Q: The target is a muscle fatty acid-binding protein from Culicomorpha: MAVWEGKKYKLSDSSNFEEYMKELGVGFLTRKVGNSTYPTVELVKNDDGSFTLNTLSTFKNTSIKFKPGEEFDEETVDGRKVKSVCTFEGENKLVHDQKGDKPTQIVREFKEDEMTAVMTVNNVVCTREEFDEETVDGRKVKSVCTFEGENKLVHDQKGDKPTQIVREFKEDEMTAVMTVNNVVCTRTYKLAA

The starting design is a 63-residue minibinder: PRDVTGWSAEEILPFFLRELKRNLDRGEYYMKNGVSQGVLSAFQAKMARDVRYYIEQYEKALQ

The predicted pose of the binder on its target:
């Protein structure tokens, strides 16, 4: 049973997606829609040995069905009607080639708790990270904690409402500074007996 | 959708961004609260039609 079976991966982060869309010729407002949606991806193995890749969002749901190595007809998210091929490299890396006038490649690597998509058109590369929605609670975001020195913990919560929480520990108090957009909230906790 | 025929691109842009955010937020609310698939599908279809109309008017205004 592959690590991706039965899992849904929600988009948490993107790198260079704006330039990727520009290279595909996607219009300005359509790019705003793209940058504002956080789709969920699900890969399903069908009983007949074919696969279904579902992309679900509040805006639009799409689905492609394929047998590895066999061409199929696809309408891309930007509206091109192309011949496509999907192949696996091992069990967990899906290589998706979209042919036509602007050939693109999307390489998805599925892991236990995340999926990474690397999308290329011409020399423009976009990387998207997606986390397993079922293993993350209501926030459904990637969090990173790092220490700055011995007494300062920086907690970055990524997602559609990026939040940073900086906790500074002192002998008899801790301060937490939470920043969401331009709004800052500070809480001070005193040592209890 | 709101009738934005004849609006300038400068007028449509901020309206579109507010409208897009409001609709995406409502969609997330529906998904979290388990509305029926029929209700969600109808909402998605309406939003897609409205968004397409606004984008068309914006692009026309740039010509």
């Amino acid at each position: 049973m592959a690590v991706w079976e039965g899992k849904k991966y929600k988009l948490s982060d993107s790198s260079n997606f704006e330039e990727y869309m520009k290279e595909l010729g996607v219009g300005f407002l359509t790019r705003k829609v793209g940058n504002s949606t956080y789709p969920t991806v699900e890969l399903v193995k069908n009983d007949d040995g074919s696969f279904t890749l579902n992309t679900l969002s509040t805006f639009k749901n799409t689905s492609i069905k394929f047998k590895p190595g066999e061409e199929f007809d696809e309408e891309t998210v930007d509206g091109r009607k192309v011949k496509s091929v999907c192949t696996f490299e091992g069990e967990n890396k899906l290589v998706h080639d979209q042919k036509g006038d602007k050939p693109t490649q999307i390489v998805r690597e599925f892991k236990e708790d995340e999926m990474t998509a690397v999308m290329t058109v011409n020399n423009v590369v976009c990387t998207r990270e997606e986390f397993d929605e079922e293993t993350v609670d209501g926030r459904k975001v990637k969090s990173v904690c790092t220490f700055e020195g011995e007494n300062k913990l920086v907690h970055d919560q990524k997602g559609d409402k990026p939040t940073q929480i900086v906790r500074e520990f002192k002998e008899d108090e801790m301060t937490a500074v939470m920043t969401v957009n331009n709004v800052v909230c500070t809480r001070t906790y005193k040592l209890a007996a | 959708p709101r009738d934005v025929t004849g609006w300038s691109a400068e007028e449509i842009l901020p309206f579109f961004l507010r409208e897009l955010k409001r609709n995406l937020d409502r969609g997330e609310y529906y998904m979290k609260n388990g509305v029926s698939q029929g209700v969600l599908s109808a909402f998605q279809a309406k939003m897609a039609r409205d968004v397409r109309y606004y984008i068309e008017q914006y692009e026309k205004a740039l010509q």

Where do they meet?

A: Two binder helices lie against a helical stretch of the target, including Phe28, Leu29, Lys32 and Val33, and a neighboring loop running from Ser57 to Lys60. All structures and binding effects here are computed by a model, with none measured.

Q: The first step is L17E, in binder helix 1, where the leucine rests against target Lys32. What happens?

A: It is predicted to stabilize the complex and becomes the running best. Glu17 keeps the contact and adds a salt bridge, while the binder shifts and its Leu13 also reaches target Lys32. Pairing opposite charges probably explains the gain.

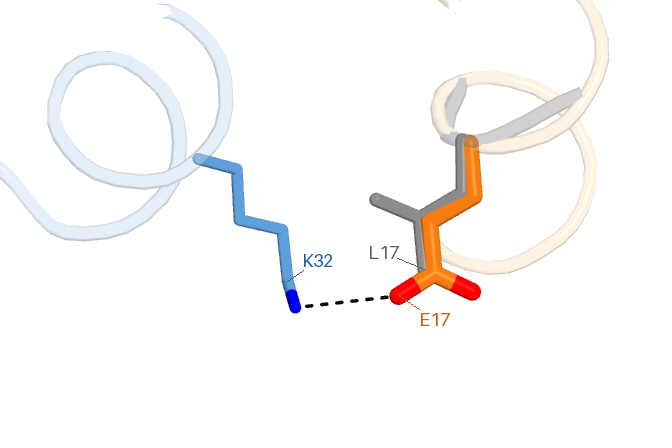
L17E beside target Lys32, with the old side chain gray, the new one orange and target residues blue. Here and below, any dashes link polar atoms that lie close in one sampled model; only those that persist from model to model count as bonds in the text.

Q: What about L40F in helix 2, where the leucine has no lasting contact with the target?

A: Computed binding goes up, and the mutation is kept. The binder repositions, and Phe40 grazes target Ser57 and Thr58. The larger ring may help cover the loop, though such light contact is only a partial explanation.

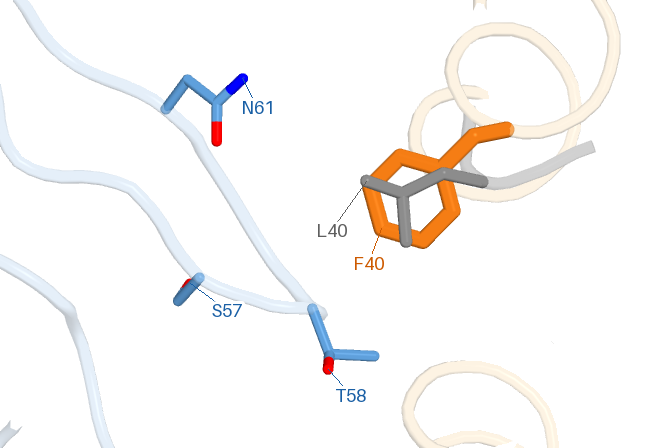
L40F with target Ser57, Thr58 and Asn61.

Q: Binder Gln44, in helix 2, hydrogen-bonds to target Asn61 and the backbone of Ser57. How does Q44R fare?

A: It ranks lower than the running best and is dropped. Arginine keeps both bonds and adds contact with target Thr58 and Phe59, so the contacts don't explain the loss. Its length or charge may fit poorly here.

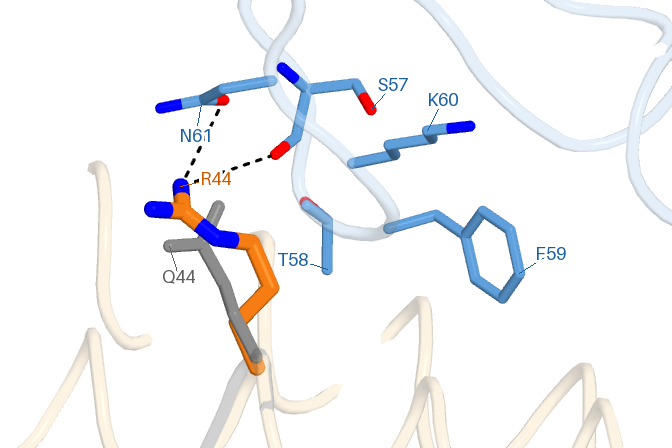
Q44R with target residues Ser57 through Asn61.

Q: And L13Q, in helix 1, where the leucine touches target Phe28 and Lys32?

A: The ranking is about level, so leucine stays. Gln13 touches only Phe28. As the binder shifts, its Glu17 loses packing against target Lys32 while its Glu28 gains a hydrogen bond to target Thr58, changes that may offset each other.

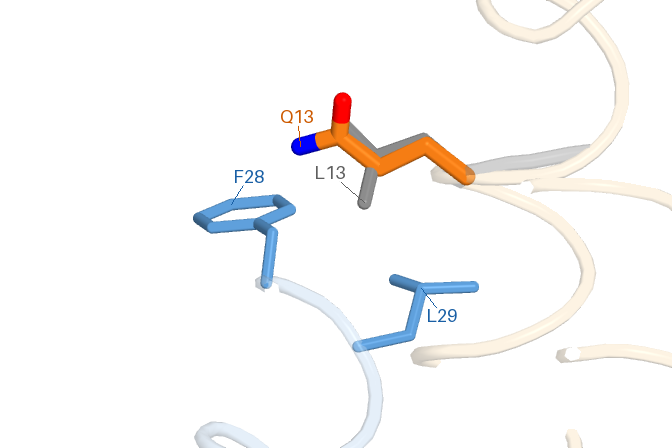
L13Q with target Phe28 and Leu29.

Q: Q44I replaces the glutamine that bonds to target Ser57 and Asn61. What follows?

A: It ranks far lower and is discarded. No reliable bound arrangement emerges, so there are no new contacts to describe. An isoleucine side chain cannot form hydrogen bonds, which probably costs the binder an anchor on the loop.

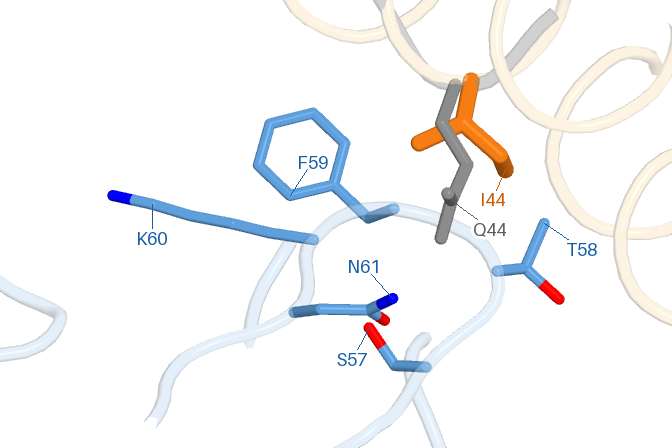
Q44I laid onto the earlier design's pose, with target Ser57 through Asn61.

Q: Binder Phe16, in helix 1, lies against target Leu29 and Val33. What does F16R do?

A: Computed binding drops sharply, and phenylalanine stays. The binder cannot be placed with confidence. A flexible, charged side chain is probably a poor substitute for a flat ring against these nonpolar residues.

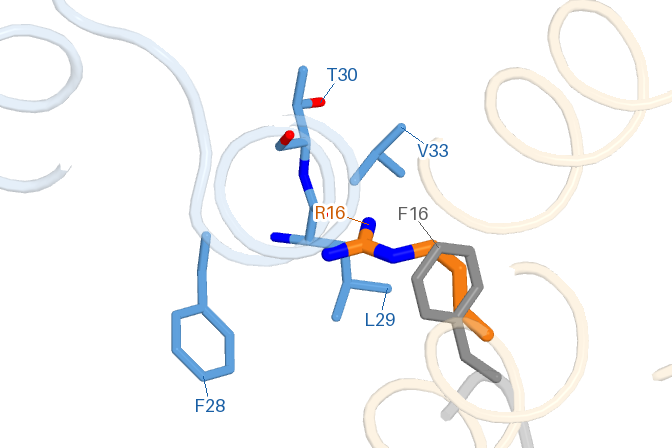
F16R laid onto the earlier design's pose, with target Phe28, Leu29, Thr30 and Val33.

Q: Next is I55E, in helix 2, where the isoleucine contacts target Leu29 and Thr30.

A: This ranks higher and becomes the running best. Glu55 touches target Gly27 and Leu29, and hydrogen-bonds to the backbone of Phe28, Leu29 and Thr30 and to the Thr30 side chain. Those residues begin a helix, where free backbone NH groups welcome a negative charge, so the glutamate probably caps it. Binder Leu20, Gln44 and Val51 also gain contacts, while Leu24 loses target Thr37.

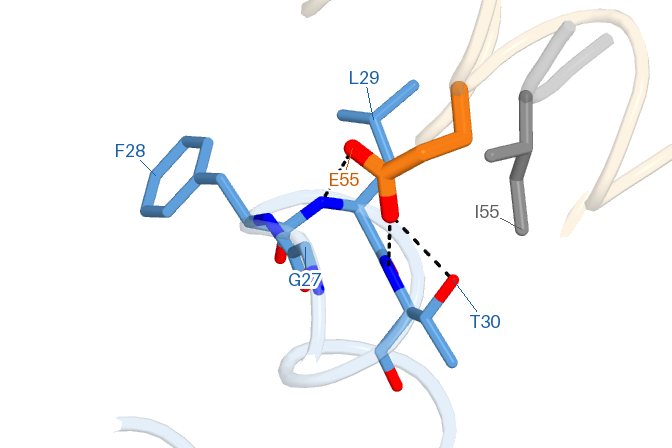
I55E with target Gly27, Phe28, Leu29 and Thr30.

Q: How about F16Q, replacing the ring that meets target Leu29 and Val33?

A: The mutation is predicted to destabilize the complex and is not kept. The binder moves, and Gln16 touches Leu29 alone. It seems unable to span both residues as the ring does.

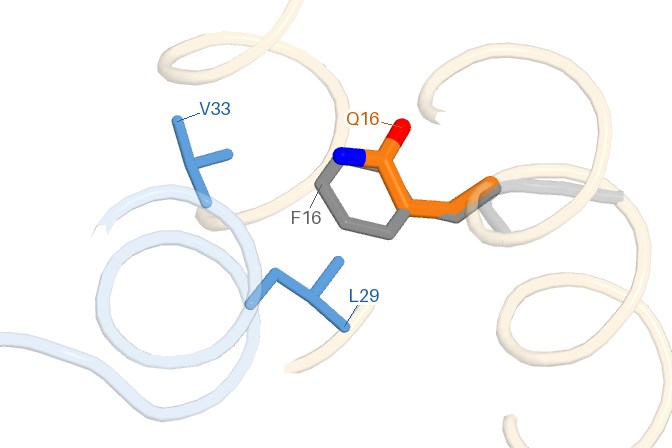
F16Q with target Leu29 and Val33.

Q: L13V shortens the leucine that touches target Phe28 and Lys32. Does that matter?

A: Computed binding is essentially unchanged, and the running best stands. Val13 retains Phe28, and binder Phe16 picks up the contact with target Lys32. Together with L13Q, this suggests a tolerant position.

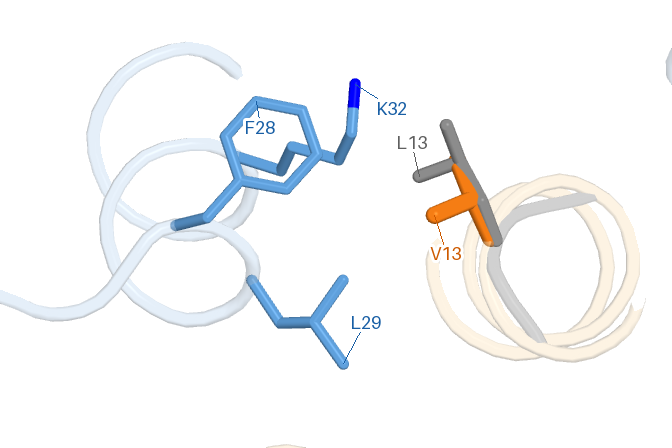
L13V with target Phe28, Leu29 and Lys32.

Q: Binder Gly27, in helix 1, only brushes target Thr58. What comes of G27E?

A: It ranks lower, so glycine stays. Glu27 touches Thr58 and hydrogen-bonds to it, but the binder is displaced: its Met31 and Phe40 lose Thr58, and its Leu24 loses target Ser36. Glycine probably leaves the room those neighbors need to approach.

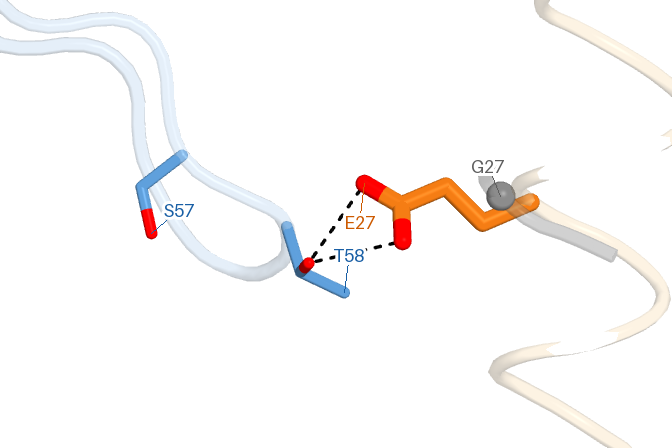
G27E with target Ser57 and Thr58.

Q: What about F16I, again at the ring against target Leu29 and Val33?

A: It is predicted to destabilize the complex greatly and is set aside. Ile16 reaches only Leu29. In the altered arrangement, binder Met31 meets target Leu56, but Glu55 loses its bond to the target's Phe28 backbone. Being nonpolar is apparently not enough here.

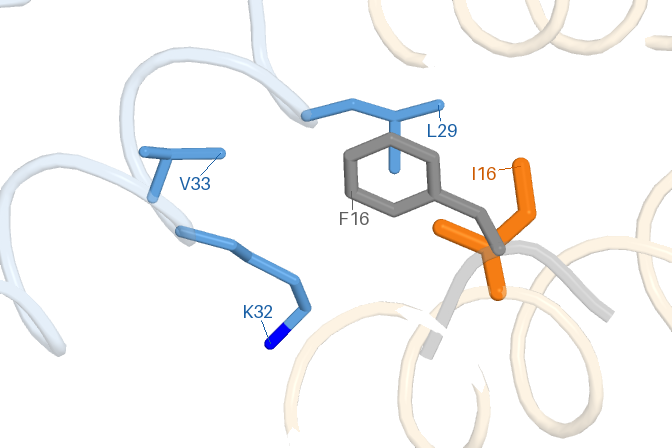
F16I with target Leu29, Lys32 and Val33.

Q: K32E changes the binder's own Lys32, in helix 1, which has no consistent target contact. Any effect?

A: It ranks about the same and is not carried forward. The glutamate makes no lasting contact either, so the charge reversal is probably too remote to matter.

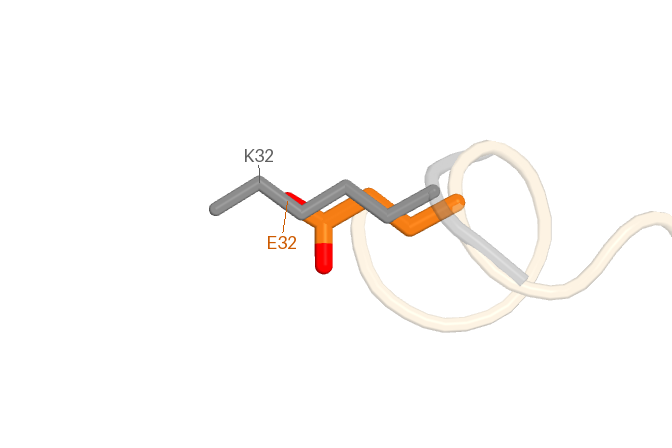
K32E, with no target residue close enough to be drawn.

Q: And A48F, in helix 2, where the alanine sits against target Phe59?

A: Computed binding holds roughly steady, so alanine remains. Phe48 touches target Phe59 and Lys60, but binder Phe40 loses Thr58. The added bulk may simply trade one contact for another.

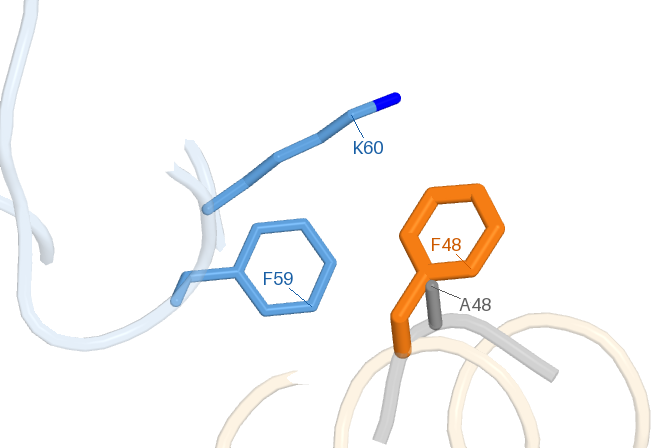
A48F with target Phe59 and Lys60.

Q: How does F16L fare, with leucine replacing the ring on target Leu29 and Val33?

A: It ranks far below the running best and is dropped. Leu16 keeps only Leu29, and the binder shifts. Binder Val51 gains target Leu29, but Tyr58 loses it, Leu13 loses target Lys32, and Glu55 loses its Phe28 backbone bond. Glutamine, isoleucine and leucine all miss Val33, suggesting that the ring's reach and shape matter. Only the two nonpolar ones lose the Glu55 bond, which may be why they fare worse than glutamine.

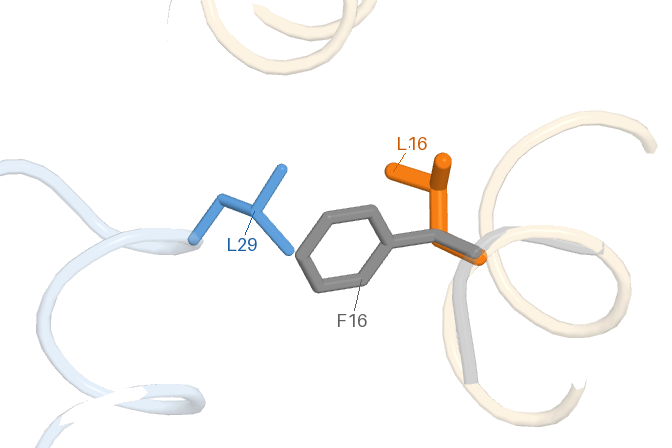
F16L with target Leu29.

Q: Binder Leu24, in helix 1, contacts target Ser36. What does L24F bring?

A: The ranking hardly moves, and leucine stays. Phe24 touches target Val33, Ser36, Thr37 and Thr58, and binder Met47 gains Thr58. The ring fits, but the contacts don't show why it brings no predicted benefit.

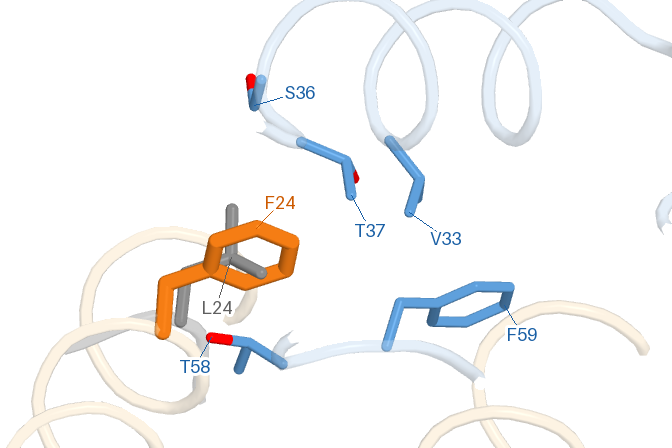
L24F with target Val33, Ser36, Thr37, Thr58 and Phe59.

Q: Gln44 bonds to target Ser57 and Asn61 and now also touches Phe59. What happens with Q44N?

A: Computed binding goes down, so glutamine is retained. Asn44 loses both hydrogen bonds and only skims target Thr58, Phe59 and Asn61. The binder resettles, with Met31 gaining target Leu56, Phe40 losing Thr58 and Ala48 losing Phe59. Asparagine has the same amide but is one carbon shorter, probably too short to reach.

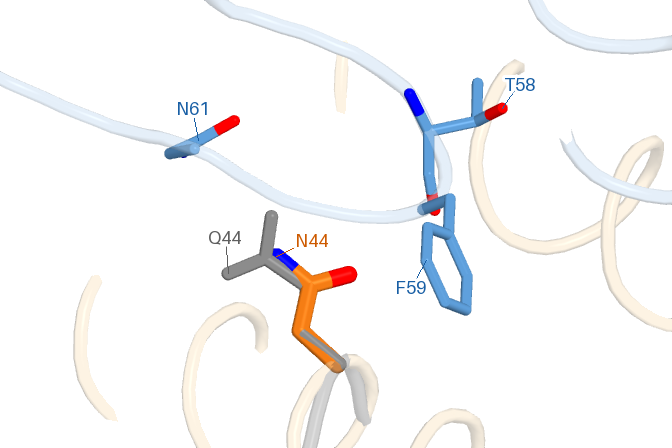
Q44N with target Thr58, Phe59 and Asn61.

Q: Which design is best overall?

A: The one carrying L17E, L40F and I55E, which ranks far higher than the start and has a confidently predicted interface: PRDVTGWSAEEILPFFERELKRNLDRGEYYMKNGVSQGVFSAFQAKMARDVRYYEEQYEKALQ

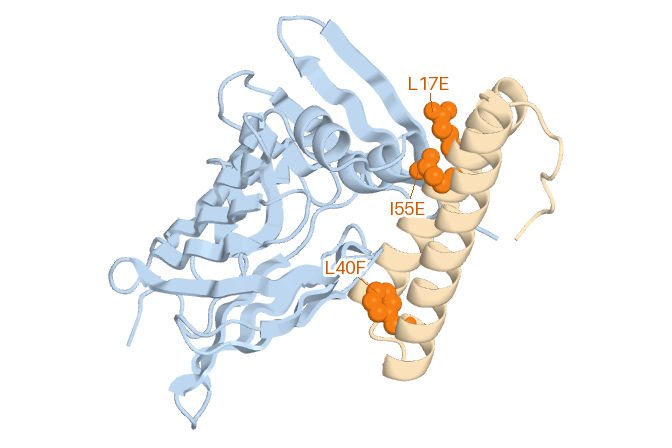
The whole final complex, with the target pale blue, the binder pale orange and the side chains that differ from the start as orange spheres.

Q: So what does this target want from a binder?

A: Along the target's helix, the predictions favor phenylalanine at binder position 16, spanning Leu29 and Val33, with a glutamate at 17 to pair with target Lys32 and another at 55 to bond to the helix's first turn. At the loop, they favor glutamine at 44, apparently the right length and polarity for Ser57 and Asn61, along with phenylalanine at 40 and glycine at 27 near Thr58. Binder Met47 and Ala48 cover target Phe59, and Tyr58 covers Phe28 and Leu29.

Binder positions 13, 24, 32 and 48 accept the substitutions tried without predicted gain. The predictions argue against giving up the ring at 16, even for another nonpolar side chain, against arginine, isoleucine or asparagine at 44, and against crowding position 27 with glutamate. Extra contacts alone do not reliably raise computed binding.